# Exploring a nanobody against a DUF3617 protein

The target is a DUF3617 domain-containing protein from Erythrobacteraceae.

Target sequence: MRLAQFSPLVIAIALSACGGSAEEEATEGDGSVSVEQAQAAASGAIKPTPGQYQTNLELLEFDSAGLPENMKKVARDAVESGFAQGNSFCLTPEEAENGPEQMVKNLAENDCTIRKFDVAGGTVDTDMSCTAPDGSKGDVKMAGTMTATTSEMIMDMDQAVPRLGSVHMKVKVNSRRVGECT

Starting nanobody, numbered sequentially along its chain: QVQLVESGGGLVQAGGSLRLSCAVSGRTGGIFTMGWFRQAPGKEREFVATIRAIGDTTLYADSVKGRFTISRDTAKNMVFLQMNSLKIEDTALYYCAVQQLSPNPLLDASGFTDYWGQGTQVTVSS

Structure prediction before any mutation:
Amino acid sequence: MRLAQFSPLVIAIALSACGGSAEEEATEGDGSVSVEQAQAAASGAIKPTPGQYQTNLELLEFDSAGLPENMKKVARDAVESGFAQGNSFCLTPEEAENGPEQMVKNLAENDCTIRKFDVAGGTVDTDMSCTAPDGSKGDVKMAGTMTATTSEMIMDMDQAVPRLGSVHMKVKVNSRRVGECT
Amino acid sequence: QVQLVESGGGLVQAGGSLRLSCAVSGRTGGIFTMGWFRQAPGKEREFVATIRAIGDTTLYADSVKGRFTISRDTAKNMVFLQMNSLKIEDTALYYCAVQQLSPNPLLDASGFTDYWGQGTQVTVSS
């Protein structure tokens, strides 16, 4: 994993009942976004309410031109069956409060080029290319909406797979709070 | 939310073989990539091998091609690394890792969450 270069920045965040202010770095020209800018932008995202969440995953598109035709359905079915398992999680108060930091954590661990990172006001619209730890590259676009207790996202992903070329998936990801954590 | 338990490490003489196992449990839906990484003392963690759910497609680091084989058992949620013709430079802490499609987009802008095991030591002696 390559370390992203960034300046140490002392960000003073005043949290108060009347609202606070946060310093945001200016966006880079020509659509480039640094990890520091993405983290600052993430502070404007809606904070989710802690609790038990149920997530539904729906495979909308799957394309793997490099797979033999007799293997395409098998691959799609394997992906869809994987979505049926274990789609509940507990969002702790700490995780909910640390949302901006957690939202960009994997960006810092991967070598990402961020083209768009608009996450304020209950709207999500992101576009990036990242390098996985095994050296493989992928593009991810995510678009959707969220409230304090729900989200609806479309993830549009293309991943380079050795010998198969690009594998494309579009996935609808819906989450909703269903109660307290158990 | 995903637990990874490695086993099979140990001390082996150069030229020998060892088989690592990784049991994956918990919320295992949406796991698309499984793999092995290693870290030798004083070095950064490096890629060894991955296997993808799509087509069981494998990828190997050049340093292990032809000597190591990754495989998986999807019914048991296990991944294996068969290591043959071991060399002293293969000595490292070996980590199992998985990449799961994130069920929590509120916490993960990349769309995937990576999980890592605690590692199992492989020591190759002359």

Every structure and binding effect here is a computer prediction, not a measurement.

## N104->D

Does N104->D, in CDR3, give the target a stronger partner than the starting nanobody? No, the prediction is a weaker one, so the starting design remains the incumbent.

N104 only grazes target F89 and L91. Aspartate rests against F89 and hydrogen bonds to target T55, but the nanobody shifts, losing the hydrogen bonds from its G30 to target G82 and from its T50 to target D134. Those losses seem to outweigh the local gain.

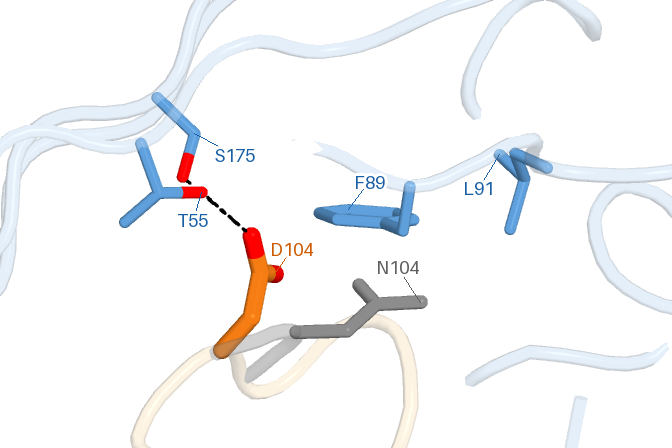
N104->D near target T55, F89, L91 and S175, with the old side chain gray, the new one orange and target residues blue. Each close-up shows one of several predicted models, with close polar atoms joined by dashes; the text goes by what most predictions agree on, which may be fewer bonds.

## P105->N

Would P105->N, also in CDR3, help or hurt the interaction? It is predicted to hurt badly, and is dropped.

Proline lies against target M142 and M153, whereas the asparagine variant has no reliable placement on the target. A polar amide probably suits these methionines poorly, and the loop may also need proline's rigidity.

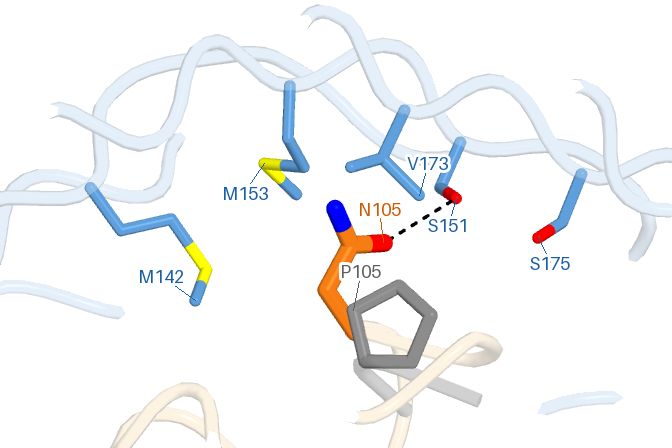
P105->N with target M142, M153 and V173.

## I54->D

Does I54->D, in CDR2, make a better or a worse binder? A far worse one, by prediction, so isoleucine stays.

I54 sits against target F62 and V167. With aspartate, no convincing complex emerges, plausibly because burying a charge against this greasy surface is costly.

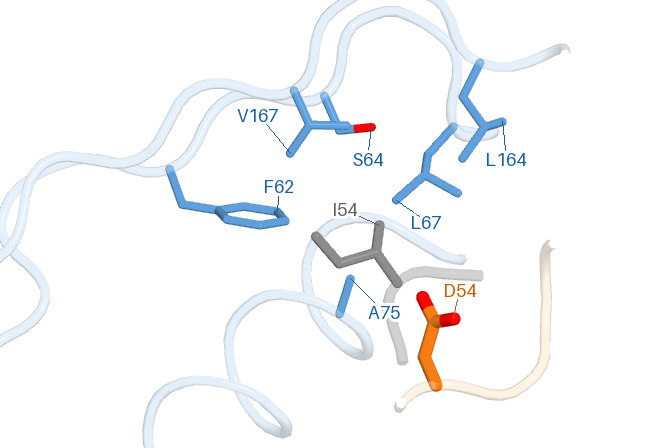
I54->D laid onto the earlier design's pose, near target F62, L164 and V167.

## L107->I

Does L107->I, in CDR3, favor binding or disfavor it? Neither, the prediction suggests, and the incumbent stands.

Leucine leans on target L91, while isoleucine only skims target L91, G99 and Q102. Elsewhere, binder R27 and T57 pick up target N87 and L164, respectively. A similarly sized aliphatic side chain appears to be tolerated.

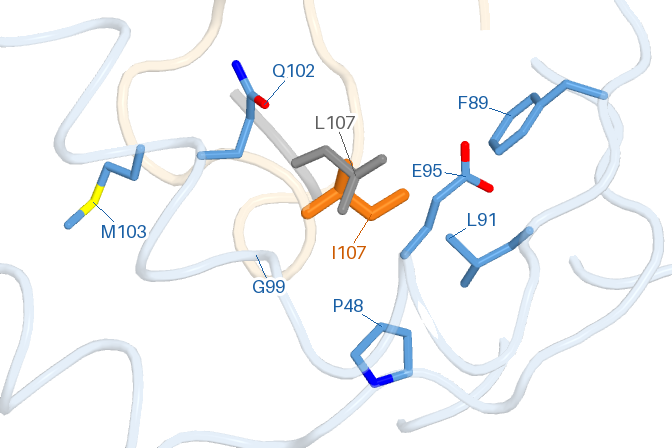
L107->I beside target L91, G99 and Q102.

## A53->V

Is the nanobody a stronger partner with A53->V in CDR2? Yes, it is predicted to be stronger, and this variant becomes the incumbent.

Alanine makes no consistent contact, but valine reaches target A78. Its extra methyl groups probably close a small gap with nonpolar surface.

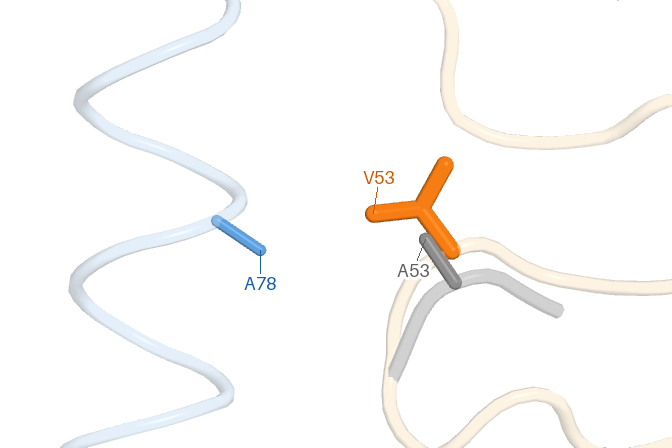
A53->V next to target A78.

## L107->Y

Would L107->Y in CDR3 help or hurt the new incumbent? It hurts predicted binding, so leucine is retained.

In this incumbent, L107 lightly brushes target F89, L91, Q102 and M103. Tyrosine presses against target P48 and G99, and binder F32 gains target V79, but binder N104 loses target F89. The bulky ring may win its own contacts at the expense of the loop's fit.

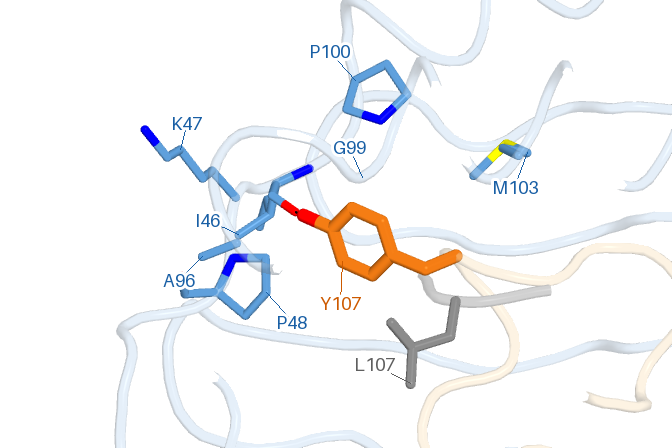
L107->Y among target P48, G99 and M103.

## L101->D

Is the binder better or worse with L101->D in CDR3? It is computed to be much worse, and the variant is discarded.

L101 nestles in a hydrophobic cluster of target L57, F83, M155, M157 and V171. With aspartate, the nanobody moves, leaving this residue just brushing I11 and A12 near the target's N terminus. Despite some new contacts, binder F32 loses target M169 and binder I54 loses target V167. The cluster apparently cannot accommodate a charge.

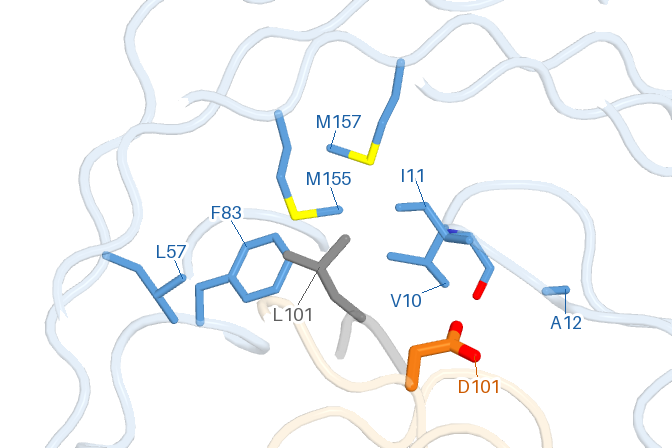
L101->D with target I11, A12, L57, F83, M155 and M157.

## L107->G

Is binding favored or disfavored by L107->G in CDR3? Disfavored, in the prediction, so the incumbent holds.

Of leucine's light contacts, glycine keeps only the one with target M103. The nanobody repositions, and its L59 leaves target P162. Glycine may make the loop too flexible. Together with the isoleucine and tyrosine variants, this suggests a preference for medium aliphatic side chains.

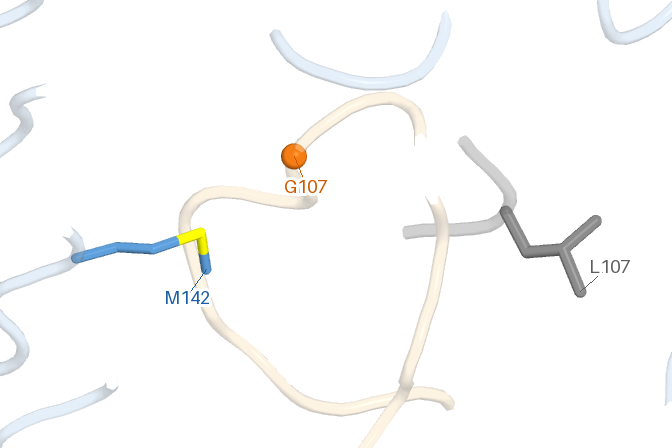
L107->G with target M142, the old binder laid onto the new pose.

## N104->H

Does the target get a stronger partner from N104->H in CDR3? Yes, predicted binding improves, and the replacement joins V53 in the incumbent.

Histidine keeps asparagine's contact with target F89 and adds target S151. Binder G29 also gains a backbone hydrogen bond with target G86, and binder F112 meets target V140. A mostly neutral ring may suit the aromatic F89 better than either an amide or aspartate's charge.

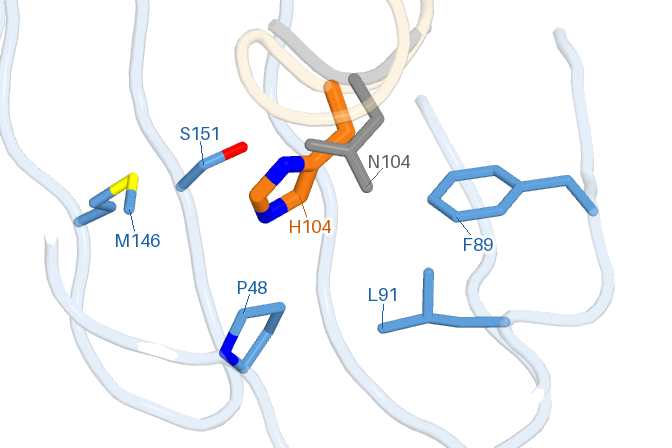
N104->H near target F89, M146 and S151.

## L101->S

Does L101->S in CDR3 help the interaction or hurt it? The predicted harm is large, and leucine stays.

L101 is lodged against target F83, M155, M157 and V171, while the serine variant cannot be placed with confidence. Serine is uncharged, so charge alone is unlikely to explain the aspartate result: both replacements remove hydrophobic bulk.

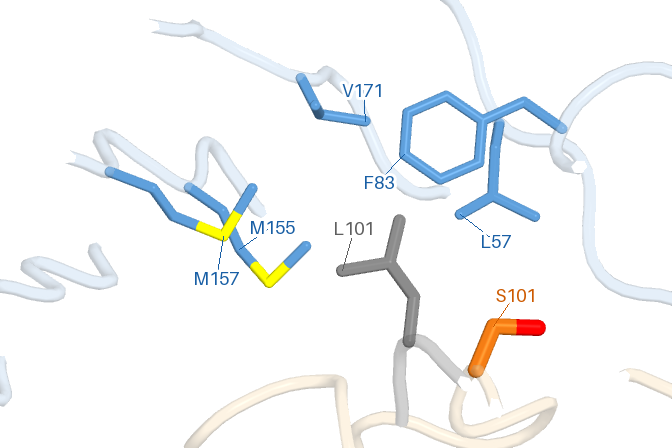
L101->S amid target F83, M155, M157 and V171.

## L101->F

Does L101->F, at the same position, yield a better or a worse binder? A far worse one is predicted, and it is set aside.

Phenylalanine retains target F83, M157 and V171 but gives up M155. The nanobody shifts, bringing its P103 onto target M155 and V173, while its G29 loses the hydrogen bond with target G86 and its F32 leaves target M169. Being hydrophobic seems insufficient here, and leucine's size and shape probably matter too.

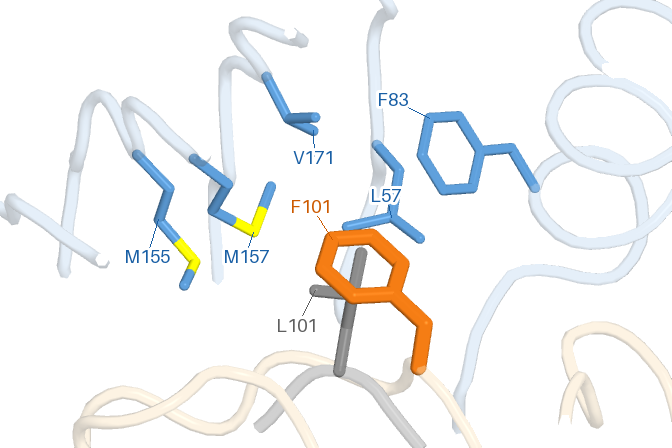
L101->F with target F83, M155, M157 and V171.

## R52->Y

Does R52->Y, in CDR2, favor or disfavor binding? It favors binding in the prediction, and is carried forward with V53 and H104.

Arginine forms a salt bridge with target D134 and a hydrogen bond with target S136. Tyrosine hydrogen bonds to both and also lies against target V161 and P162. Nearby, binder T57 trades its contact with V161 for a hydrogen bond to the P162 backbone, and binder V53 loses target A78. A ring with a polar tip may match this mixed surface well enough to repay the lost salt bridge.

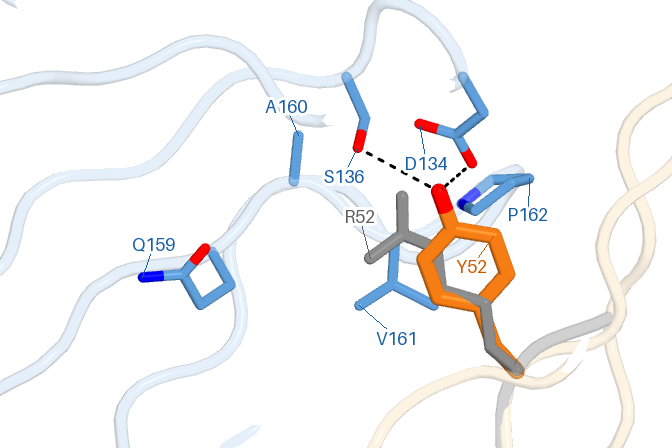
R52->Y beside target D134, S136, V161 and P162.

## I54->L

Would I54->L in CDR2 offer the target a stronger partner? No, a weaker one is expected, so the incumbent is unchanged.

Isoleucine now contacts target F62 and V79, and leucine keeps both while adding target V167. Other contacts come and go, with hydrogen bonds lost from binder Q1 to target S88 and from binder T57 to target P162. The local contacts do not explain the decline.

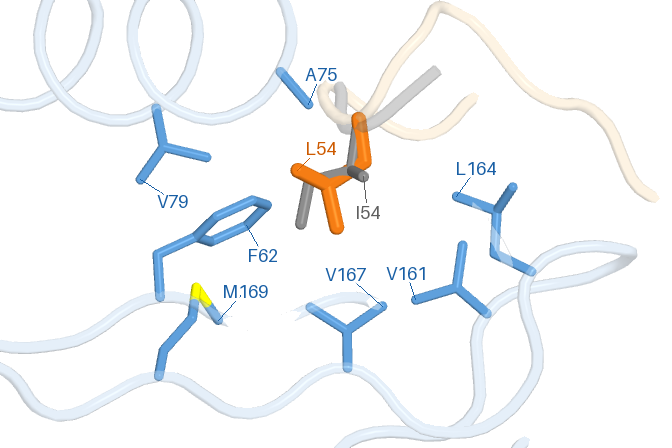
I54->L near target F62, V79 and V167.

## D114->I

Would D114->I, in CDR3, help or hurt? Neither, really: predicted binding is about the same, and aspartate is kept.

D114 skims target N110 and P133, whereas isoleucine settles against P133. Binder T28 and T58 gain hydrogen bonds with target G86 and R163, but binder Q1 loses one with target S88 and binder Q100 leaves target N87. The gains and losses may simply cancel.

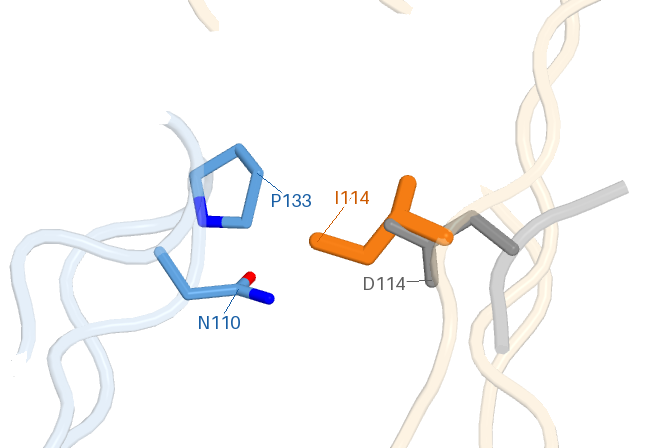
D114->I alongside target N110 and P133.

## L106->G

Does L106->G, in CDR3, turn this into a better or a worse binder? Neither; it is computed to be comparable, and the incumbent remains.

Leucine contacts target P48, M103 and M146, while glycine only grazes target G99. Binder I54 and L59 gain target V167 and P162, which might compensate, though binder T57 and Q100 lose contacts. The contacts do not fully explain why losing this side chain matters so little.

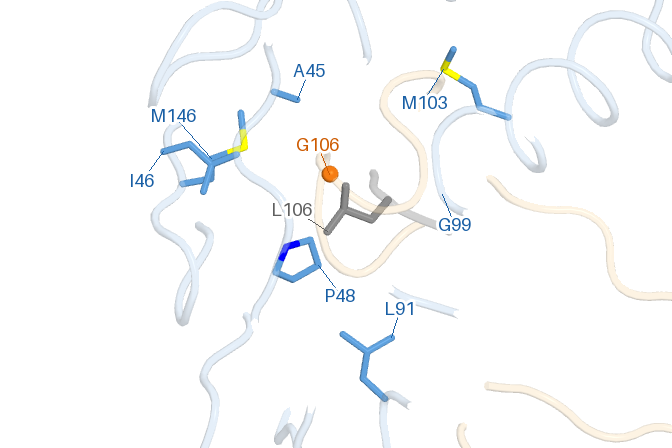
L106->G with target P48, G99, M103 and M146.

## R52->Y + A53->V + N104->H

The best design overall carries R52->Y + A53->V + N104->H. It is predicted to bind far better than the starting nanobody, with a confidently modeled interface.

Final sequence: QVQLVESGGGLVQAGGSLRLSCAVSGRTGGIFTMGWFRQAPGKEREFVATIYVIGDTTLYADSVKGRFTISRDTAKNMVFLQMNSLKIEDTALYYCAVQQLSPHPLLDASGFTDYWGQGTQVTVSS

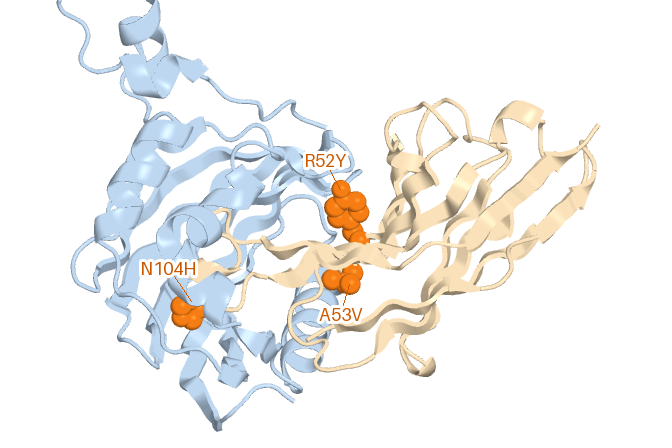
The whole final complex, with the target pale blue, the binder pale orange and the side chains that differ from the start as orange spheres.

## What this target wants from a binder

The predictions favor a well-fitted hydrophobic anchor in CDR3: leucine at binder position 101, against target F83, M157 and V171. Aspartate, serine and phenylalanine all fare far worse there. Further along the loop, they favor histidine at 104 against target F89, proline over asparagine at 105 by target M153, and leucine or isoleucine at 107 over tyrosine or glycine.

In CDR2, they favor tyrosine at 52, spanning polar target D134 and S136 and nonpolar V161 and P162, and isoleucine at 54 against target F62. Valine is preferred to alanine at 53, although its contact with target A78 does not persist. Binder positions 106 and 114 look more forgiving, on the evidence of one replacement each.

Above all, the predictions argue against putting charged or small polar side chains at binder positions 54, 101 and 105, and against assuming that any hydrophobic residue will do at 54 or 101.